Scientist: The target is a Sphingobacteriaceae transcriptional regulator with an XRE-family HTH domain: MKIVYQSTYQLIGNNIKRLRKEQGLSQEELANRCERIDRSKISDIENAKEDFMLSTLLEVCAALDQELSVVCSLPSPKATHE

The starting nanobody is: EVQLVESGGGLVQPGGSLRLSCTASGMSSNLYVMGWYRQAPGNQRELAATIDSFGSIRYADSVKGRFTISRDKNTVYLQMNSLKPEDTAVYYCHLWEFYPSGDVEDYWGQGTQVTVSS

Computed backbone of the complex, before any changes:
Amino acid sequence: MKIVYQSTYQLIGNNIKRLRKEQGLSQEELANRCERIDRSKISDIENAKEDFMLSTLLEVCAALDQELSVVCSLPSPKATHE
Amino acid sequence: EVQLVESGGGLVQPGGSLRLSCTASGMSSNLYVMGWYRQAPGNQRELAATIDSFGSIRYADSVKGRFTISRDKNTVYLQMNSLKPEDTAVYYCHLWEFYPSGDVEDYWGQGTQVTVSS
Repeated sequence: MKIVYQSTYQLIGNNIKRLRKEQGLSQEELANRCERIDRSKISDIENAKEDFMLSTLLEVCAALDQELSVVCSLPSPKATHE
Repeated sequence: EVQLVESGGGLVQPGGSLRLSCTASGMSSNLYVMGWYRQAPGNQRELAATIDSFGSIRYADSVKGRFTISRDKNTVYLQMNSLKPEDTAVYYCHLWEFYPSGDVEDYWGQGTQVTVSS
């Protein structure tokens, strides 16, 4: 993976990890929802160690029931705070 | 330790301008959203403007066209033009950092008073 793209891969990995944890899924459980993606590949994606194909990312998005745009963007800031 | 240092508040007449600045130190992530919330007495802190590490910008509807947020490295600026009495509030710099662990953290500045009064 080229260093110029590292921030984008880190963003995607962070989002996948956060969304998986929010659903109470282990990496193995998320991998089991995917056709050809094992736990170690989920771990590599989450830690930005994998230069994955777009189809791999789309499969993970589907397994999380999340839009690609959500996985590829920083979360929207809250409109209010207490 | 993350620290946010704000400056630029004050008293201004309606129609006037102010420029706020906020410098973040001790950041440990390349993934963040930074900007300004404001709080008038008796209200919650409301988003005014944000800019993220990719340059994406968001404004509250109440300030669109009058406020401009920009970023230079770890410093964020809020140019406030055409100020109105309803803009009177304490303005807080806010940093929302996204860590490699998947954890997120909010950091707040000390707040700076902006008062728009004749």

How does it sit?

Colleague: Every structure and binding verdict here is computed rather than measured. Numbering is sequential along each chain. The binder's CDR loops meet a target helix around Leu11 and a loop at Leu74, while its framework follows the target's tail to His81.

Scientist: Binder Phe54 touches target Ser7, Leu11 and Leu74, and binder Gly102 grazes target Lys17 and Arg18. Does F54N with G102S leave binding intact?

Colleague: No, predicted binding is impaired, so the start remains the working design. No reliable pose emerges, though losing a ring between two leucines may contribute.

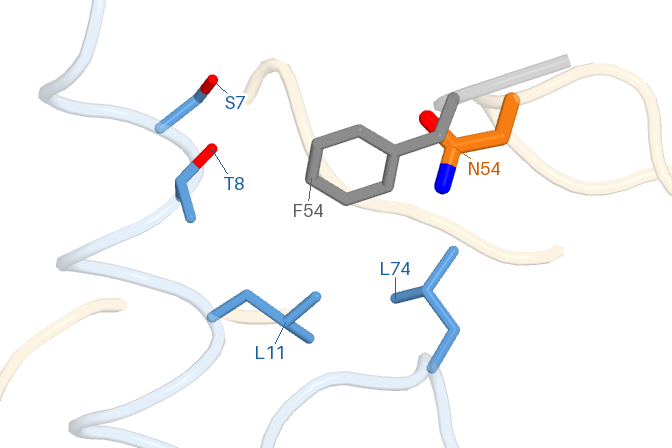
F54N near target Leu11 and Leu74, with the old side chain gray, the new orange and target residues blue. These views use one predicted model apiece and draw its polar contacts as dashes; the text goes by what most predictions agree on, which may be fewer bonds.

Scientist: Would L31F with F98L make the binder better? Its Leu31 touches target Gln10 and Leu11; its Phe98 touches target Leu74 and Pro75.

Colleague: Probably, yes, and both mutations enter the working design. Phe31 keeps the same partners, while Leu98 meets target Asn14, Arg18 and Leu74. Binder Asp103 gains a salt bridge to target Lys21. Fuller engagement of the helix may explain the gain.

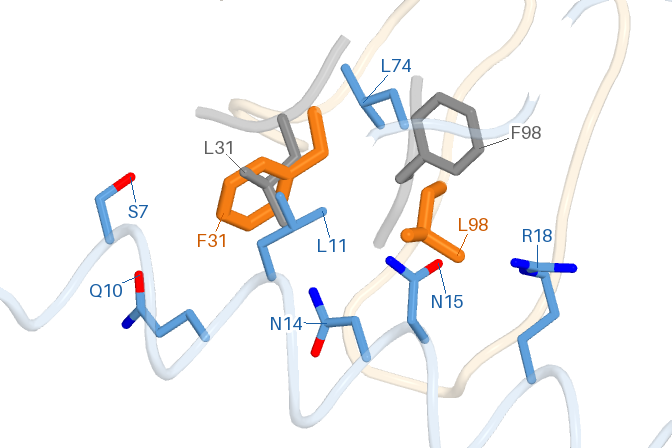
L31F and F98L among target Leu11, Asn14, Arg18 and Leu74.

Scientist: How do W96E and P100R affect the bound state? Trp96 rests against target Pro75, and Pro100's backbone hydrogen-bonds to target Lys17.

Colleague: It is predicted to be greatly destabilised, with no dependable pose. Placing a carboxylate against a nonpolar proline may be costly.

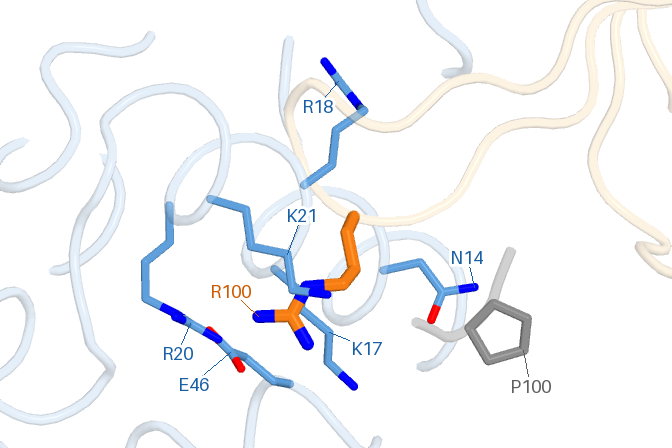
P100R overlaid on the earlier pose, near target Lys17 and Arg18.

Scientist: Describe how the Y32T, F54K, V104I candidate binds compared with the working design. Tyr32 grazes target Leu74, Phe54 touches target Leu11 and Leu74, and Val104 meets target Arg18.

Colleague: Far more weakly, by prediction. Its placement is uncertain, but lysine's charge probably suits those leucines poorly.

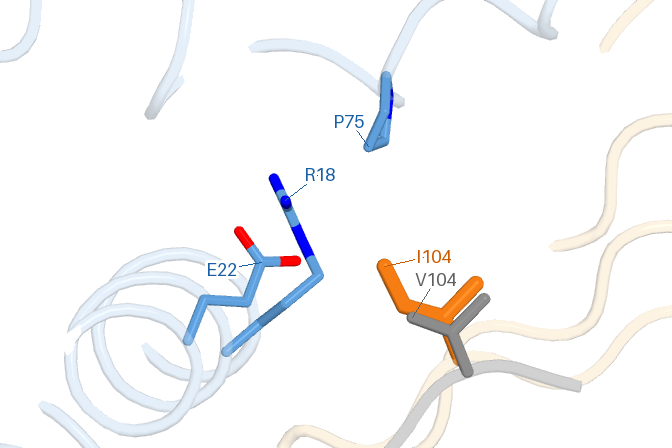
V104I overlaid on the earlier pose, near target Arg18.

Scientist: Does binding survive F31Q with G102Q? Phe31 lies against target Gln10 and Leu11; Gly102 skims target Asn14, Lys17 and Arg18.

Colleague: No, predicted binding suffers badly, and no clear pose results. Lost nonpolar contact or crowding at the glycine site could be responsible.

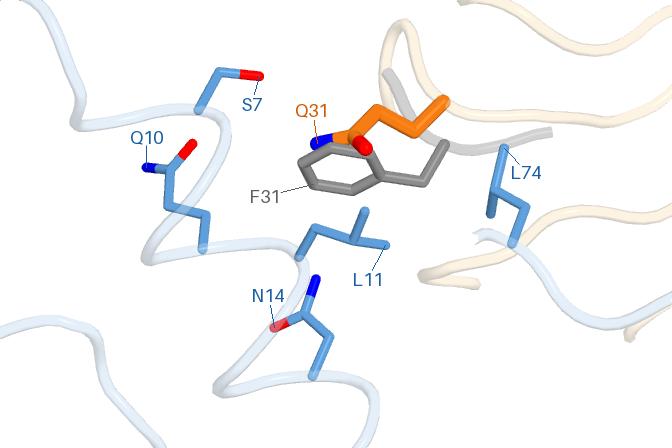
F31Q overlaid on the earlier pose, near target Gln10 and Leu11.

Scientist: Would F31V, F54N and D103Q help? Both phenylalanines touch target Leu11, and Asp103 pairs with target Lys21.

Colleague: Probably not; the candidate looks far worse and cannot be placed reliably. Two rings and a charge disappear together, so any could matter.

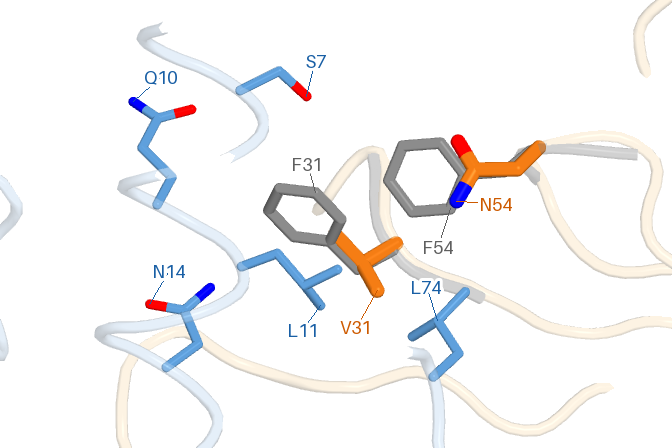
F31V and F54N overlaid on the earlier pose, near target Leu11 and Leu74.

Scientist: What do Y32R and P100Y do to the bound state? Tyr32 brushes target Leu74, and Pro100 bonds to target Lys17.

Colleague: They destabilise it in the model. Both contacts persist, and binder Leu47 gains contact with target Pro77, so the contacts don't explain the decline.

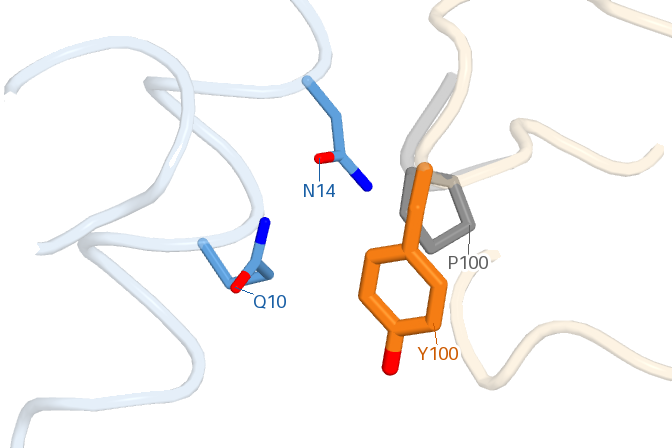
P100Y near target Gln10 and Asn14.

Scientist: How does F54W with D103Y compare in binding? Phe54 spans target Leu11 and Leu74, and Asp103 holds its salt bridge.

Colleague: It is expected to bind much more weakly. Trp54 keeps only target Leu11, Tyr103 has no steady partner, and binder Leu98 leaves target Leu74. Both lost packing and lost charge pairing may count.

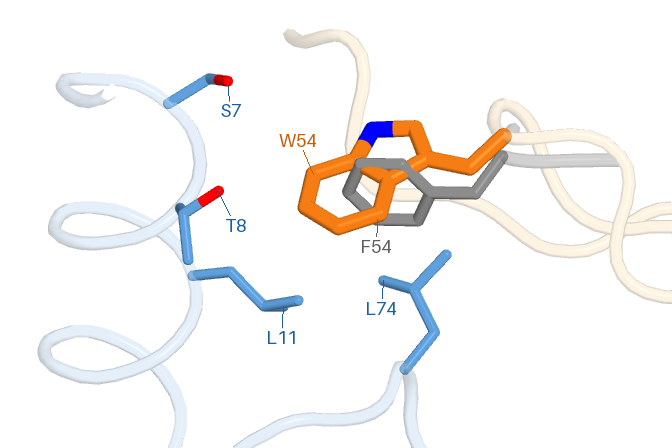
F54W near target Leu11 and Leu74.

Scientist: Do F31T and V33I leave binding intact? Phe31 touches target Gln10 and Leu11; Val33 touches target Leu74 and Pro77.

Colleague: Yes, predicted binding is essentially untouched, and the working design stays. Thr31 keeps target Leu11 and hydrogen-bonds to target Asn14, perhaps offsetting the missing ring. Ile33 retains target Leu74.

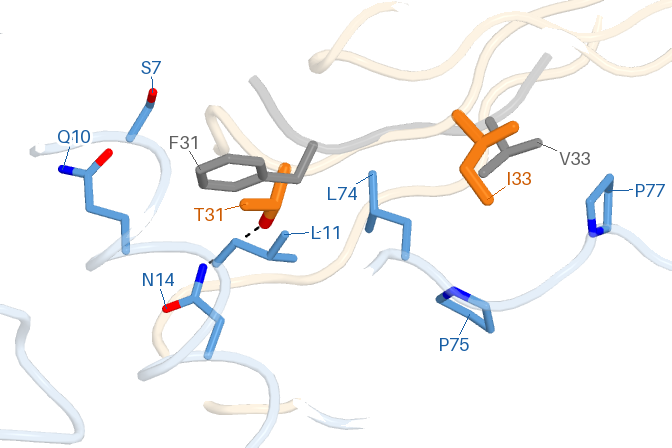
F31T and V33I among target Leu11, Asn14 and Leu74.

Scientist: Would T50Y with G102D improve things? Thr50 meets target Pro77, and Gly102 skims the target helix.

Colleague: Probably not; it looks much worse, without a trustworthy pose. Both mutations add bulk where room may be scarce.

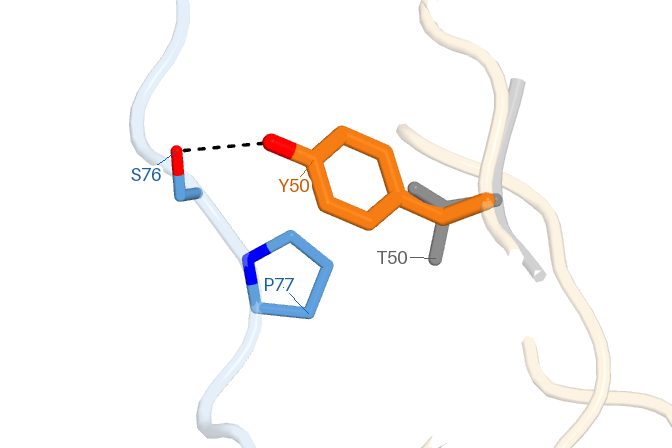
T50Y near target Ser76 and Pro77.

Scientist: How would you characterise the bound state with R58E, W96E and P100R? The old residues contact target Ser76, Pro75 and Lys17, respectively.

Colleague: Strongly destabilised in the prediction, with no settled pose. The latter two mutations already fare badly together, so R58E's share is unclear.

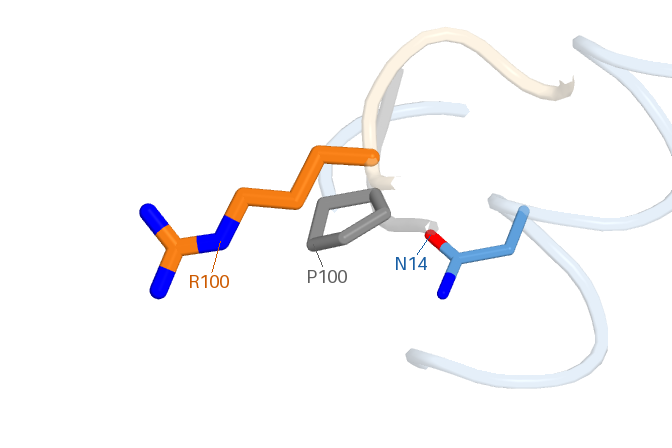
P100R overlaid on the earlier pose, near target Asn14.

Scientist: Describe binding with F31V and P100L. Phe31 covers target Gln10 and Leu11, and Pro100 bonds to target Lys17.

Colleague: Predicted binding is far weaker than the working design's. The pose is unresolved, though valine may cover the helix less well.

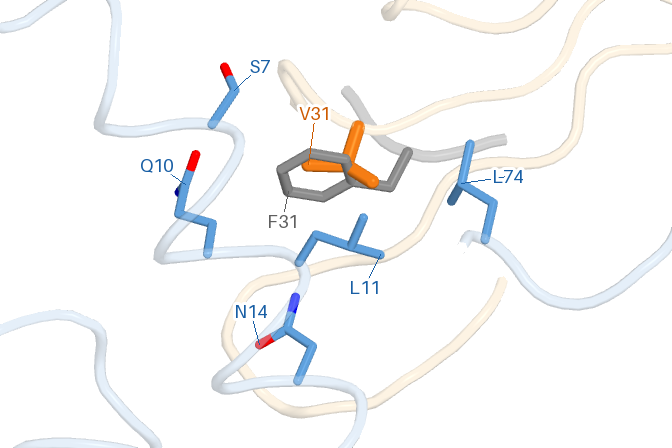
F31V near target Gln10 and Leu11.

Scientist: Does F31V at that same contact preserve binding when paired with S101D? Ser101's backbone bonds to target Lys21.

Colleague: No, computed binding is severely impaired. Both positions keep their partners, and Val31 adds target Leu74. However, binder Pro100 loses its bond to target Lys17, and binder Val33 leaves target Pro77, suggesting an unfavorable shift of the loops.

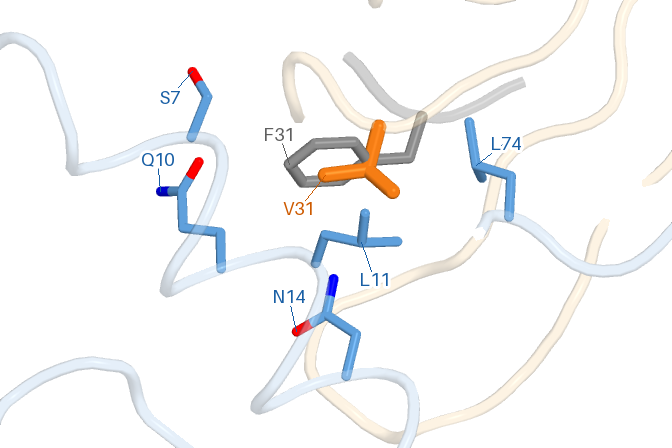
F31V among target Gln10, Leu11 and Leu74.

Scientist: Would F31I with G102D make a better binder? Phe31 leans on the target helix, which Gly102 only brushes.

Colleague: Probably not; it looks far worse. Ile31 meets target Leu74 instead, Asp102 finds no lasting partner, and binder Leu98 loses target Asn14 and Arg18. The hold on the helix seems to slip.

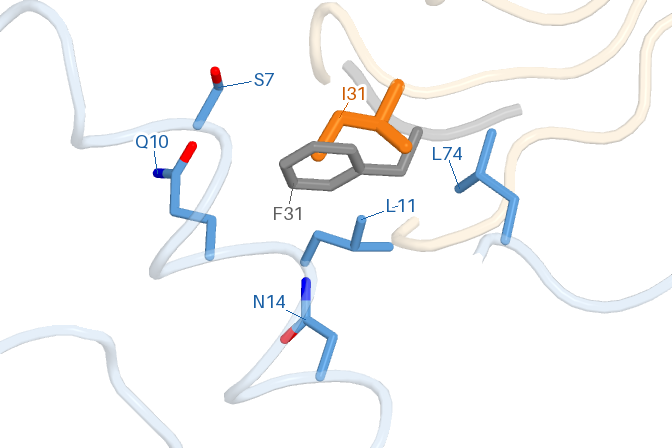
F31I near target Leu11 and Leu74.

Scientist: What is the impact of R58Q, H94S and P100S? Arg58 hydrogen-bonds to target Ser76, His94 grazes target His81, and Pro100 bonds to target Lys17.

Colleague: The modelled bound state is stabilised, and all three join the working design. Gln58 only brushes target Ser76 and Pro77, Ser94 has no steady contact, and Ser100 keeps the backbone bond. These contacts don't account for the gain.

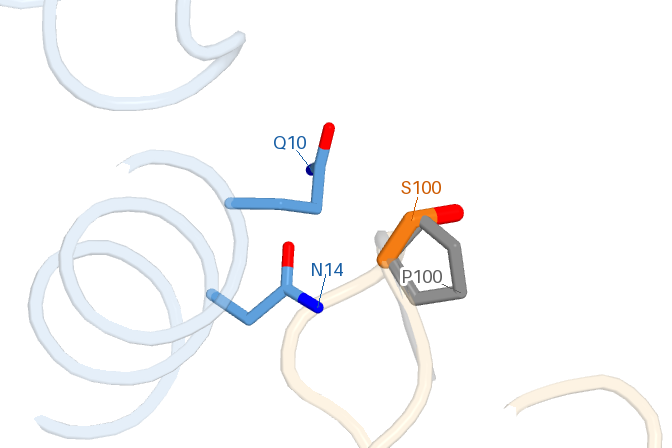
P100S near target Gln10 and Asn14.

Scientist: How does the D52E, S101A candidate bind by comparison? Asp52 touches target Leu74, and Ser101's backbone bonds to target Lys21.

Colleague: Much more weakly, the prediction says. Both contacts remain, but binder Phe54 loses target Leu74. The longer glutamate may displace it, though that contact also disappears harmlessly with F31T and V33I.

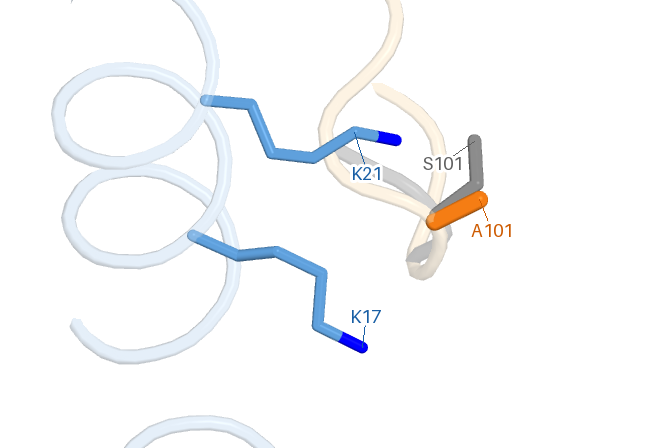
S101A near target Lys17 and Lys21.

Scientist: Is binding intact after Y32I and F54Y? Tyr32 grazes target Leu74, and Phe54 rests against it.

Colleague: No, predicted binding drops sharply, with no convincing pose. An added hydroxyl beside leucine or a reshaped CDR1 could be the cause.

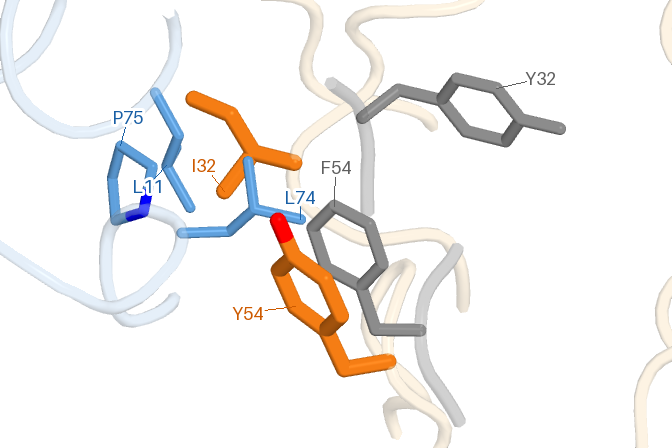
F54Y and Y32I overlaid on the earlier pose, near target Leu11 and Leu74.

Scientist: Would F31L with W96D be better? Phe31 now touches target Ser7, Gln10 and Leu11; Trp96 touches target Ser76 and Pro77.

Colleague: Probably not; it looks far worse, and its placement is uncertain. Aspartate may have to shed water without finding a compensating charge.

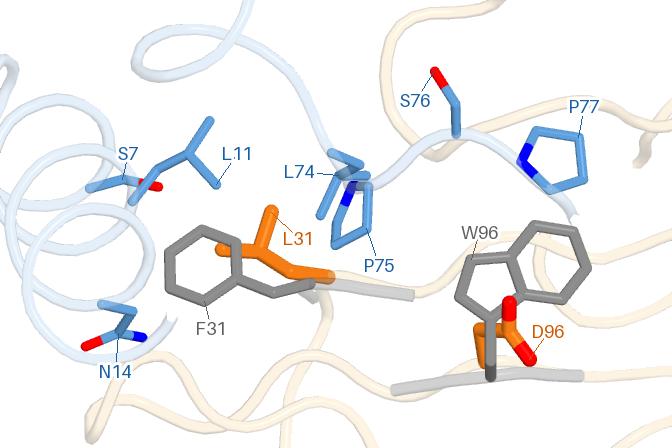
F31L and W96D overlaid on the earlier pose, near target Leu11 and Pro77.

Scientist: How do F31L and W96L, at those same contacts, affect the bound state?

Colleague: It is predicted to be stabilised, and both are kept. Leu31 touches target Gln10, Leu11 and Asn14, Leu96 meets target Pro75, and binder Asn30 gains hydrogen bonds to target Ser7 and Gln10. Only position 96 differs from the previous candidate, so leucine beats aspartate there, probably by suiting proline's nonpolar ring. The gain over the working design belongs to the pair.

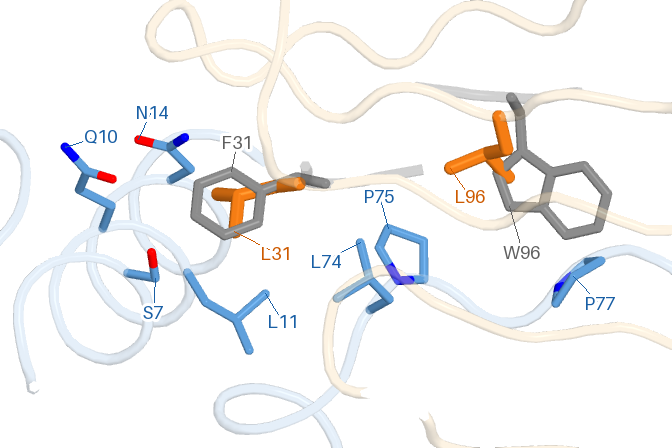
F31L and W96L among target Gln10, Leu11, Asn14 and Pro75.

Scientist: Which design is best overall?

Colleague: That one, with a confident modelled interface and far better predicted binding than the start. It carries R58Q, H94S, W96L, F98L and P100S, with Leu31 restored: EVQLVESGGGLVQPGGSLRLSCTASGMSSNLYVMGWYRQAPGNQRELAATIDSFGSIQYADSVKGRFTISRDKNTVYLQMNSLKPEDTAVYYCSLLELYSSGDVEDYWGQGTQVTVSS

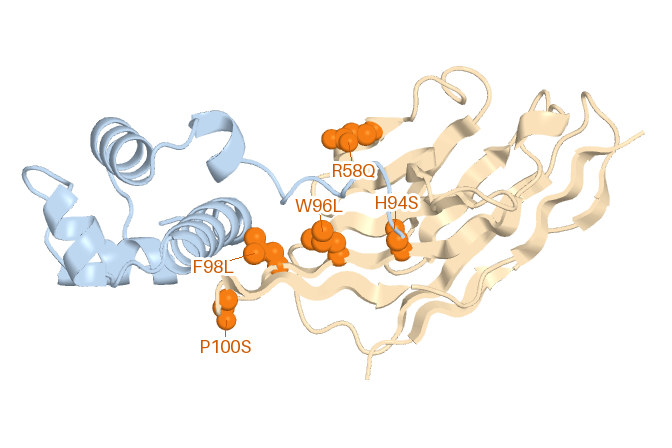
The final complex, target pale blue and binder pale orange, with side chains that differ from the start as orange spheres.

Scientist: What does this target want from a binder?

Colleague: The predictions favor nonpolar cover for target Leu11, Leu74, Pro75 and Pro77, supplied by binder Leu31, Val33, Phe54 and Leu96, with binder Leu98 against target Asn14. Around that, they favor polar anchors: binder Asn30, backbone bonds from binder residues 99 to 101, and an acidic residue at 103 facing target Lys21. Framework Tyr37, Arg45 and Leu47 hydrogen-bond to the backbone of the target's tail.

They argue against acids at binder position 96 and against replacing its Phe54, Gly102 or Asp103. Those mutations always come with others, so each warning is an inference.